Q: The target is the endoribonuclease HigB, and the binder is a nanobody. Which sequences are we starting from, and how far can the results be trusted?

A: Everything here, structures and outcomes alike, is computed by a structure prediction model, and no experiment has tested any of it. Residues are numbered sequentially along each chain, not by an antibody scheme.

Target sequence: MIESFRNKALKRYWTKGDEKGLRADWRLRIKIILDAIEVAHSPEELDIIGFGFHALTGDKNGRYAITVSRNWRITFGWHNSDAIDLDLEDYHGK

Starting nanobody, the first reference: QVQLQESGGGLVQPGGSLRLSCAASGTTLSNRFLGWYRQAPGKERELVASITPKDLTGYAESVEGRFTISRDNVKNTLYLQMNSLKPEDTAMYYCRDQRSNSWGQGTQVTVSS

Backbone model:
């Protein structure tokens, strides 16, 4: 389950249904990603075609990323069966 | 214990079609992340089709437009419809449940004239 957020627009969307803080062209994609994260029991279940799922390294070790757009990712940590500290990050240097 | 059993493979001519089935026991396939993989001799297994709990499907570029993954929650069965088969589709095909990390035994698909 999704337990916590770093990004306020993701939090408003998920907890209140308020998608105004999300770019209109990303809303369907973000919904798809969050719905999948909610039901996954481990991050490895999210390694599916089209997600660009991967573990992060360095100072973000223990976090994962899923592609929203060419340069943007949803990132998150994992604790037990819960996704934590979901964020929306600009990712250059793919 | 989760058990997966593939069937429906066989010998087919180029341009032909096959439908693979993956019957599951010991779990339900509803609400699961599932995939079809294939492995040609001497090659690594590759993911060719995936389906999410909400029925979002994805396909490897090499099979997109020719293969269709689907799930029947009543029969507890995952399917792969393969159309316009090519010799390069020749491989052992496996289904996988990502939660249990379970694999079936595989079913052979051979495409040759």
């Amino acid at each position: 389950m999704i337990e916590s957020f770093r990004n306020k627009a993701l939090k408003r969307y998920w907890t209140k249904g308020d998608e105004k803080g999300l770019r209109a062209d990303w809303r369907l994609r973000i919904k798809i990603i969050l719905d999948a994260i909610e039901v996954a029991h481990s991050p490895e279940e999210l390694d599916i075609i089209g997600f660009g799922f991967h573990a992060l390294t360095g100072d973000k070790n223990g976090r994962y990323a899923i592609t929203v757009s060419r340069n943007w990712r949803i990132t998150f940590g994992w604790h037990n069966s819960d996704a934590i500290d979901l964020d929306l990050e600009d990712y250059h240097g793919k | 214990q989760v058990q997966l059993q593939e069937s429906g493979g066989g010998l087919v001519q180029p341009g032909g079609s096959l439908r693979l089935s993956c019957a599951a026991s010991g779990t339900t396939l509803s609400n699961r992340f599932l995939g079809w993989y294939r492995q040609a001799p001497g090659k690594e297994r590759e993911l060719v089709a995936s389906i999410t709990p909400k029925d979002l499907t994805g396909y490897a570029e090499s099979v997109e437009g020719r293969f269709t993954i689907s799930r029947d929650n009543v029969k507890n069965t995952l399917y792969l419809q393969m159309n316009s088969l090519k010799p390069e589709d020749t491989a052992m095909y496996y289904c996988r449940d990502q939660r249990s990390n379970s694999w079936g035994q595989g079913t052979q698909v051979t495409v040759s004239s």

Q: Take position 98 in CDR3 of the binder. How does Q98A fare?

A: Q98A is strongly disfavored by the calculation, so the reference is unchanged. In the reference, Gln98 of the binder lies against Glu45, a helix residue of the target. For the mutant, the model doesn't settle on a trustworthy placement of the nanobody, so there are no new contacts to compare. Alanine is smaller and its side chain can't hydrogen-bond, but one modelled contact is too little to explain so large a drop.

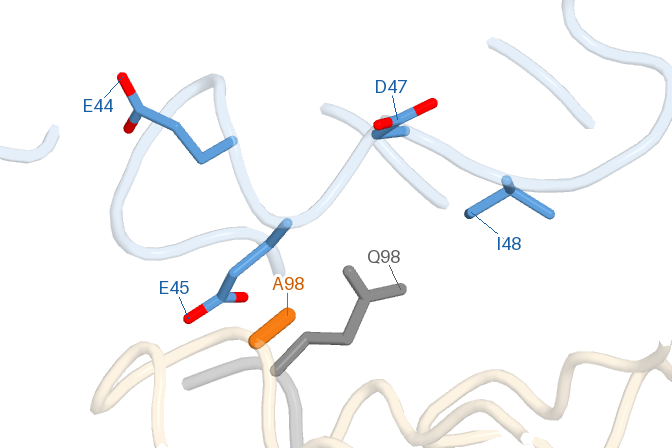
Close-up of Q98A, with the old side chain in gray, the new one in orange and the target's Glu44, Glu45, Asp47 and Ile48 in blue. Only one of the repeated predictions is pictured each time, with dashes for its possible hydrogen bonds; the text follows the consensus of the predictions, so the two can differ.

Q: What about the neighboring CDR3 residue, with R99P?

A: This mutant is predicted to bind far more weakly, and the reference stays. Arg99 of the binder is busy in the modelled interface: its side chain hydrogen-bonds to the backbone of the target's Val39 and to His41, and it forms a salt bridge with Glu45. Proline has neither the positive charge nor a side chain that can hydrogen-bond. Losing that chemistry probably accounts for much of the damage, though the model gives no reliable pose for the mutant.

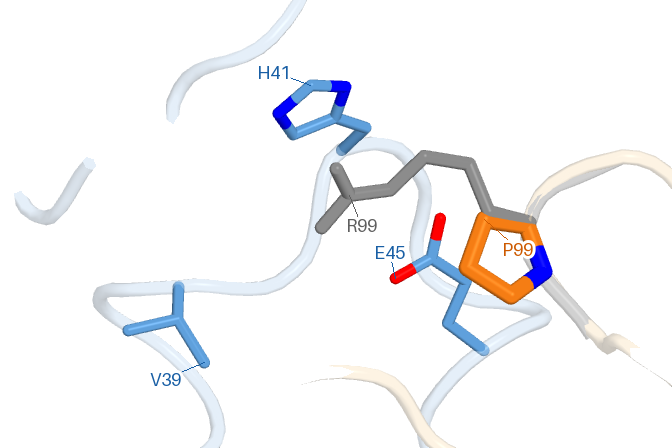
Close-up of R99P laid onto the reference's pose, with the target's Val39, His41 and Glu45.

Q: One step further along the same loop, what does S100A do?

A: It is a much poorer predicted binder, and it is not carried forward. This is hard to read from the interface, because Ser100 of the binder has no steady contact with the target in the reference. The mutation only removes a hydroxyl group. The predicted complex nevertheless loses its well-defined arrangement, and the contacts don't say why.

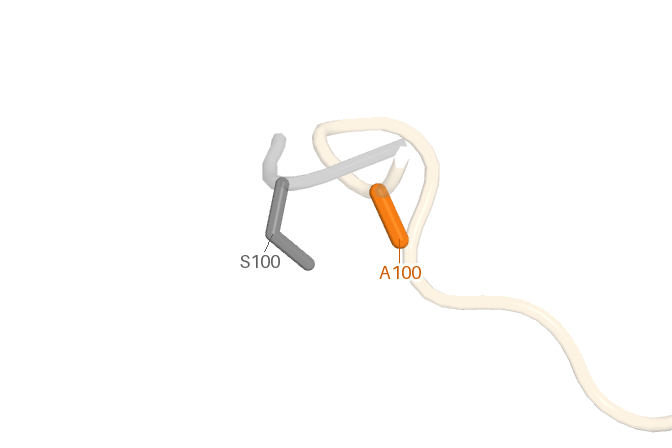
Close-up of S100A, where no target residue is close enough to be drawn.

Q: Return to position 99. Suppose the charge is reversed, with R99E?

A: R99E is predicted to destabilize the complex severely, so the reference still has arginine here. The modelled Arg99 pairs its positive charge with the negative charge of the target's Glu45. Glutamate at 99 would place a second negative charge in the same neighborhood, and the likely result is repulsion where there was attraction. The mutant's own pose is too uncertain to show where Glu99 ends up.

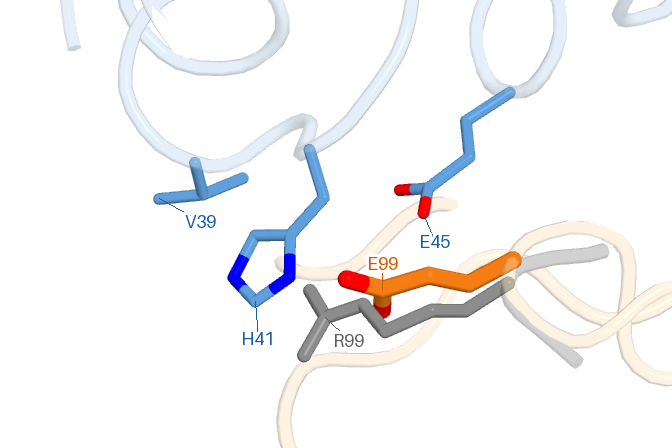
Close-up of R99E laid onto the reference's pose, with the target's Val39, His41 and Glu45.

Q: Now CDR2. What happens with S50L?

A: The calculation disfavors it, plainly but less severely than the mutants so far, and Ser50 is kept. In the reference, this small binder side chain touches the target's Ile49, a loop residue, and hydrogen-bonds to its backbone. Leucine might look suited to an isoleucine neighbor, but its side chain can't make that hydrogen bond, and it is bulkier. Either could be the cause. No dependable pose exists for the mutant to separate them.

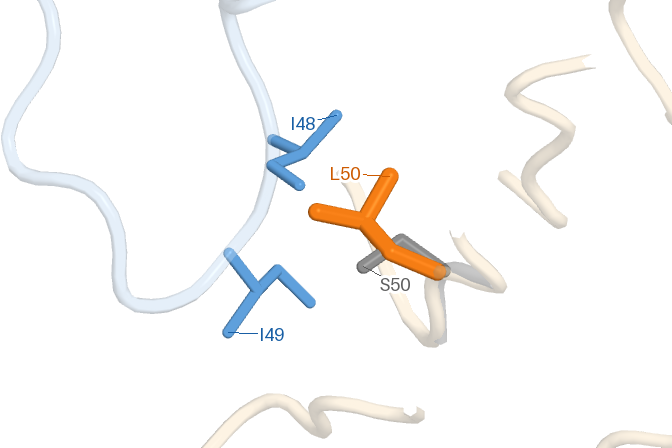
Close-up of S50L laid onto the reference's pose, with the target's Ile48 and Ile49.

Q: Also in CDR2, how does P53Y come out?

A: P53Y is predicted to bind far more weakly, and the reference does not change. Pro53 of the binder is compact and rests against Val39 on a target helix. Tyrosine is much larger, and a plausible inference is that there is too little room for it here. The model can't place the mutant with confidence, so a clash remains a guess, not something seen.

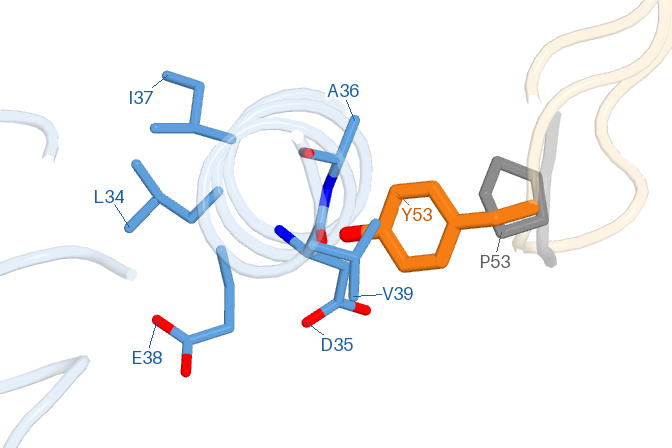
Close-up of P53Y laid onto the reference's pose, with the target's Leu34, Asp35, Ala36, Ile37, Glu38 and Val39.

Q: Position 59 is at the far end of CDR2. What does Y59S do?

A: Y59S is predicted to stabilize the complex by a wide margin, and it becomes the new reference. The contacts hardly account for this. Tyr59 of the binder only grazes the target's Ile49, and so does Ser59. Elsewhere, Ser50 now also touches Ile48, while Arg99 loses its hydrogen bond to the backbone of Val39 but keeps its salt bridge with Glu45. One small gain and one loss don't explain an improvement of this size. What can be said is that the large aromatic ring isn't needed at 59.

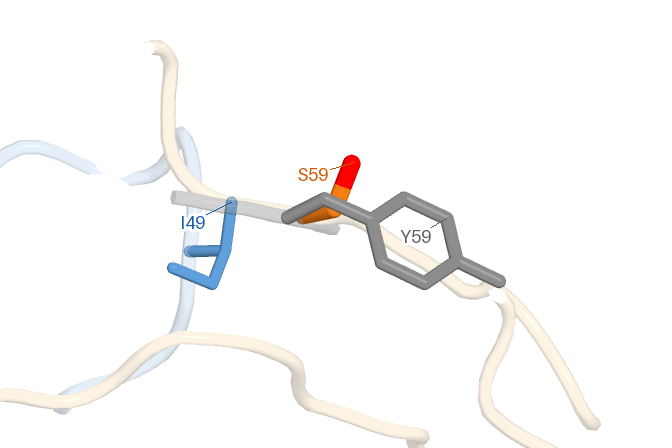
Close-up of Y59S, with the target's Ile49.

Q: With Y59S in the reference, turn to CDR1. What does F33W do?

A: It is a far poorer predicted binder, so Phe33 remains. In the reference, Phe33 of the binder has the broadest set of contacts in the interface, touching Ala36, Val39, Glu45 and Leu46 on the target's helices and Ala40 in a loop. Tryptophan is also aromatic and apolar, but larger. The extra size may be more than this site accepts, although the mutant yields no confident pose that would show it.

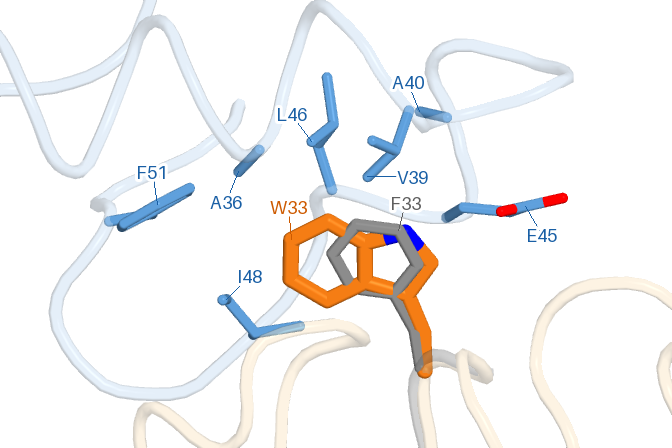
Close-up of F33W laid onto the reference's pose, with the target's Ala36, Val39, Ala40, Glu45, Leu46, Ile48 and Phe51.

Q: And F33D, at the same position?

A: The calculation disfavors F33D heavily, and the reference is unchanged. Aspartate replaces an apolar ring with a small, negatively charged group. Most of the target residues that Phe33 touches are apolar, and the remaining one, Glu45, is itself negative. A charge of that sign is therefore a poor match on both counts, which fits the loss of any well-defined predicted pose.

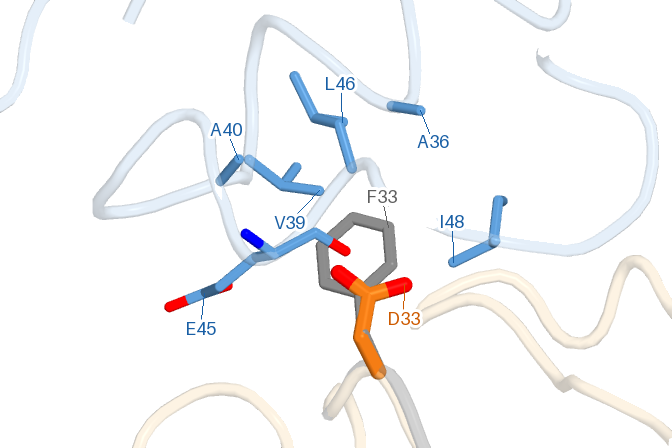
Close-up of F33D laid onto the reference's pose, with the target's Ala36, Val39, Ala40, Glu45, Leu46 and Ile48.

Q: F33Y is a much gentler mutation, adding a single hydroxyl. Does it behave differently?

A: No, F33Y too is predicted to destabilize the complex strongly, and Phe33 stays in place. Tyrosine keeps the aromatic ring, so the ring alone isn't enough. The added hydroxyl brings polarity and a little bulk to a spot whose partners on the target are mainly apolar, and that is the likeliest source of trouble. The model offers no firm pose to confirm it.

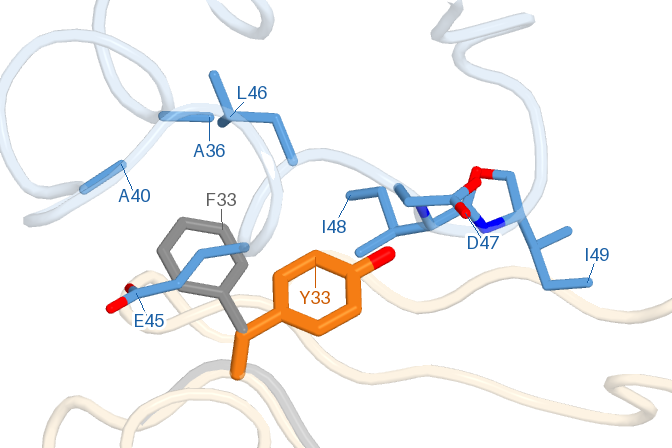
Close-up of F33Y laid onto the reference's pose, with the target's Ala36, Ala40, Glu45, Leu46, Asp47, Ile48 and Ile49.

Q: Back to CDR3. What is the outcome for R99Y?

A: R99Y is predicted to bind much more weakly, and the reference keeps its arginine. In this reference, Arg99 of the binder touches the target's His41 and Glu45 and holds the salt bridge with Glu45. Tyrosine is large and can hydrogen-bond, but it has no positive charge to offer Glu45. The missing charge is a reasonable explanation, given that the mutant has no trustworthy pose of its own.

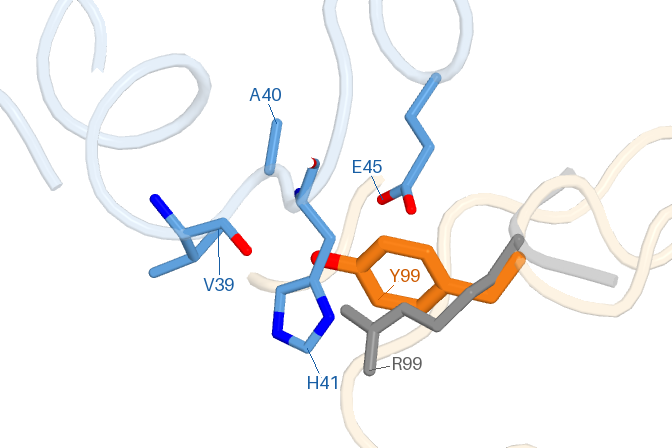
Close-up of R99Y laid onto the reference's pose, with the target's Val39, Ala40, His41 and Glu45.

Q: Next is Leu56 in CDR2. What does L56G do?

A: L56G makes a far poorer predicted binder and is not carried forward. Leu56 of the binder rests against Ile32 on a target helix, an apolar side chain against another. Glycine has no side chain to put there, so that contact is presumably lost. It may also make the loop more flexible, but the uncertain pose can't tell us that.

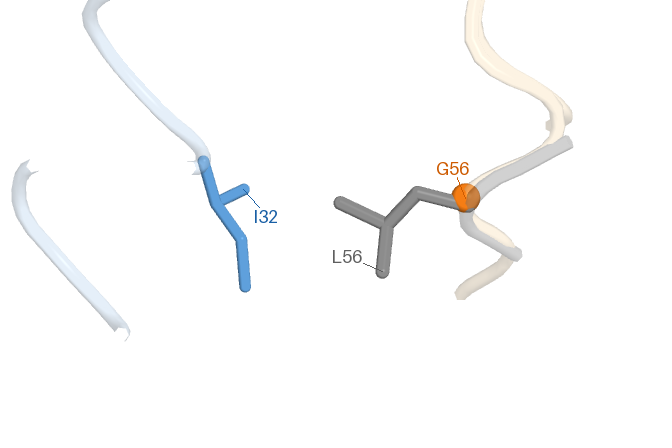
Close-up of L56G laid onto the reference's pose, with the target's Ile32.

Q: Position 99 once more. How does R99Q do?

A: R99Q is strongly disfavored by the calculation, so Arg99 is retained. Glutamine is polar, fairly long and able to hydrogen-bond, yet it is neutral. It can't form the salt bridge that the binder's arginine makes with the target's Glu45. Since proline, glutamate and tyrosine also lack a positive charge and also fare badly, the charge looks like the important feature, though the mutant's own placement is unresolved.

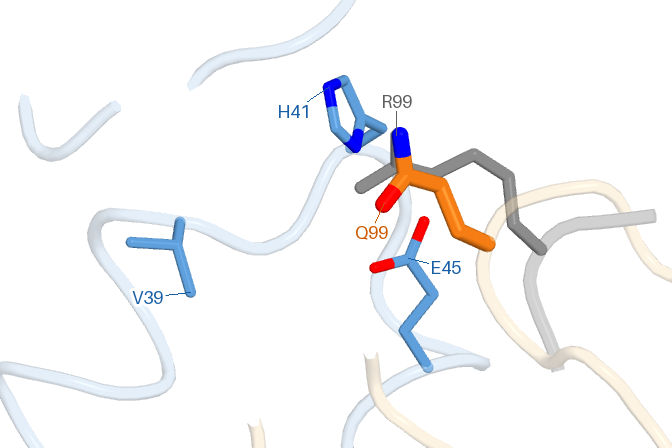
Close-up of R99Q, with the target's Val39, His41 and Glu45.

Q: What about filling in a glycine in CDR2, with G58L?

A: G58L is predicted to bind far more weakly, and the reference stays as it is. Here the model does give a pose, and it has moved. Gly58 of the binder barely meets the target's Ile49, whereas Leu58 lies against Ile32. Meanwhile Phe33 gives up Val39, Ala40 and Glu45 and touches Ile32, Ile48 and Phe51 instead. The new apolar contact seems to come at the cost of the reference arrangement, probably because leucine needs space that glycine leaves free.

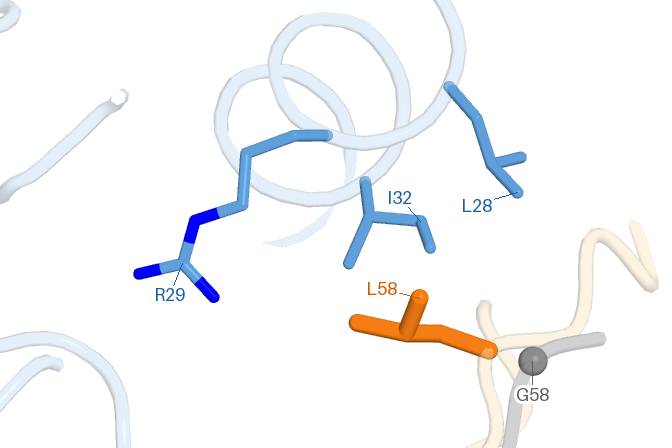
Close-up of G58L with the old binder laid onto the new pose, and the target's Leu28, Arg29 and Ile32.

Q: Position 56 again, this time with L56F?

A: L56F is favored by the calculation, a plain improvement, and the reference now carries L56F/Y59S. Leu56 touches only the target's Ile32, while Phe56 reaches both Ile32 and Phe51. A larger, aromatic side chain probably covers more of this apolar patch. There are other changes: Arg99 regains its hydrogen bond to the backbone of Val39, Ser50 no longer lies against Ile49, and the binder's Lys54 comes near the target's Lys31, a pairing of like charges that should be unhelpful.

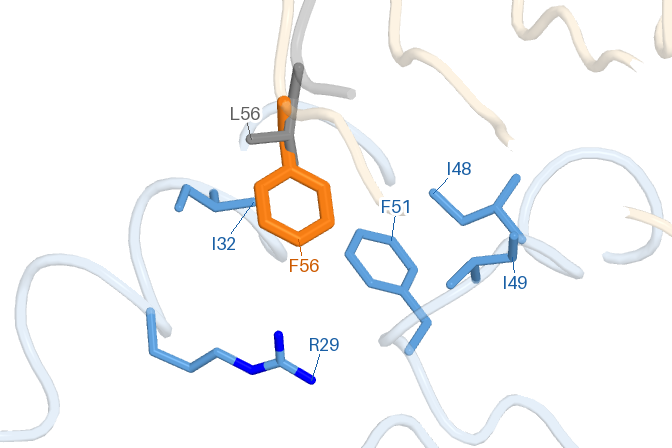
Close-up of L56F, with the target's Arg29, Ile32, Ile48, Ile49 and Phe51.

Q: On this reference, how does F33L fare in CDR1?

A: F33L is predicted to weaken binding greatly, and Phe33 is kept. Leucine is apolar but smaller and not aromatic. It still touches the target's Ala36, Val39 and Glu45, but the contacts with Ala40 and Leu46 are gone. Gln98 gains a contact with Ile48, and Lys54 is no longer near Lys31, yet neither change rescues the mutant. The narrower reach of the side chain is the likely reason.

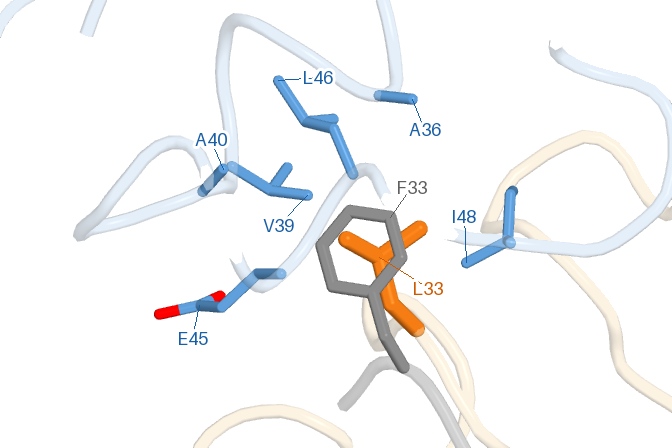
Close-up of F33L, with the target's Ala36, Val39, Ala40, Glu45, Leu46 and Ile48.

Q: Q98A failed on the starting design. What does it do on the L56F/Y59S reference?

A: This time Q98A is a better predicted binder, by a plain margin, and it joins the reference. The contacts would not suggest it. Gln98 of the binder touches the target's Glu45 and hydrogen-bonds to the backbone of Asp47. Ala98 keeps only the contact with Glu45, and the salt bridge between Lys54 and the target's Asp35 disappears as well. So the gain is unexplained, and the same mutation evidently depends on the sequence around it.

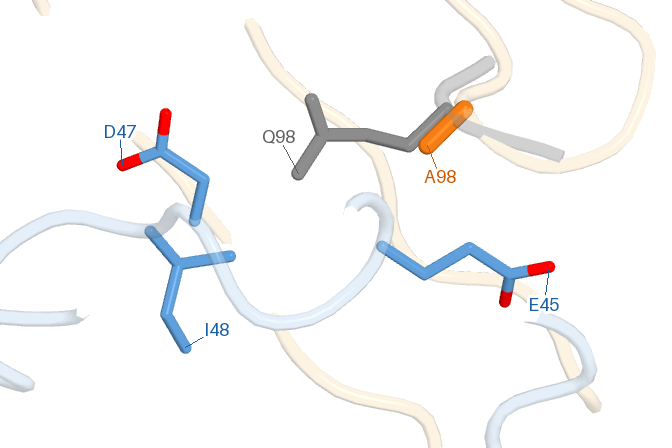
Close-up of Q98A on the L56F/Y59S reference, with the target's Glu45, Asp47 and Ile48.

Q: And P53R, on the reference that now includes Q98A?

A: P53R is predicted to destabilize the complex strongly, and Pro53 is kept. Like tyrosine at this position, arginine is much larger than proline, and here it also brings a positive charge next to the target's apolar Val39. Size is the feature the two failed mutants share, so limited room is the simplest inference. Once again the model finds no pose reliable enough to test it.

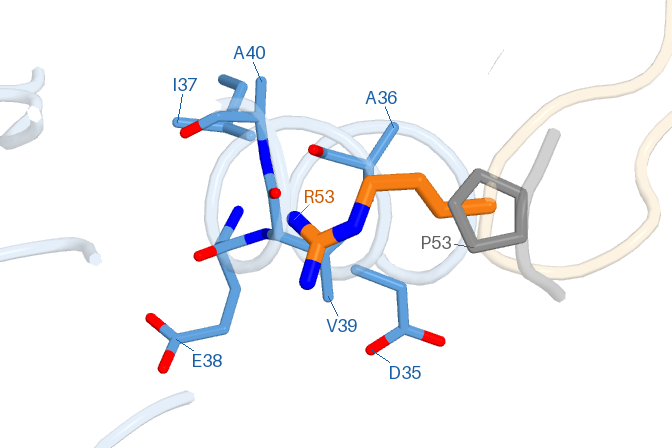
Close-up of P53R laid onto the reference's pose, with the target's Asp35, Ala36, Ile37, Glu38, Val39 and Ala40.

Q: Which design is the best overall, and how does it compare with the start?

A: It is the reference carrying L56F/Y59S/Q98A, which is predicted to bind far more tightly than the starting nanobody, with a confidently modelled interface.

Best design: QVQLQESGGGLVQPGGSLRLSCAASGTTLSNRFLGWYRQAPGKERELVASITPKDFTGSAESVEGRFTISRDNVKNTLYLQMNSLKPEDTAMYYCRDARSNSWGQGTQVTVSS

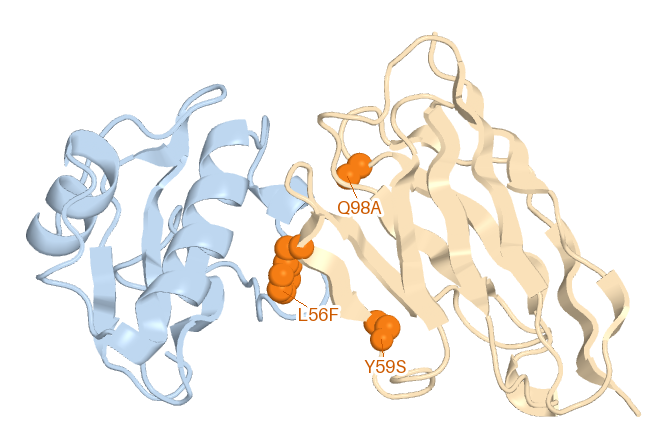
The whole final complex, with the target in pale blue, the binder in pale orange and the side chains that differ from the start as orange spheres.

Q: So what does this target want from a binder?

A: The predictions favor an apolar core flanked by one well-placed positive charge. Phenylalanine at 33 is the center of that core, set against the target's Ala36, Val39, Ala40, Glu45 and Leu46. Larger, smaller, more polar and charged replacements all fare much worse, so this position is best left alone.

Position 56 calls for a sizeable apolar side chain. Glycine fails, leucine serves, and phenylalanine does better, touching Ile32, Ile48 and Phe51 in the final model.

Position 99 favors arginine, which pairs with Glu45 and hydrogen-bonds to His41 and the backbone of Val39. None of the four replacements carries a positive charge, and all fail. Lysine is untested, so charge alone may not be enough.

Compact residues are favored at 53, where both larger side chains fail. They also look preferable at 50 and 58, though leucine is the only replacement tried at either. Serine at 50 has the added merit of a hydrogen bond to the backbone of Ile49.

Some lessons are less certain. Serine beats tyrosine at 59, and Ser100 is better kept than changed to alanine, but the contacts explain neither. Alanine at 98 hurts the starting design and helps once L56F and Y59S are both present. Which of those two makes the difference was never isolated, so a mutation that fails on one background may deserve another look on a later one.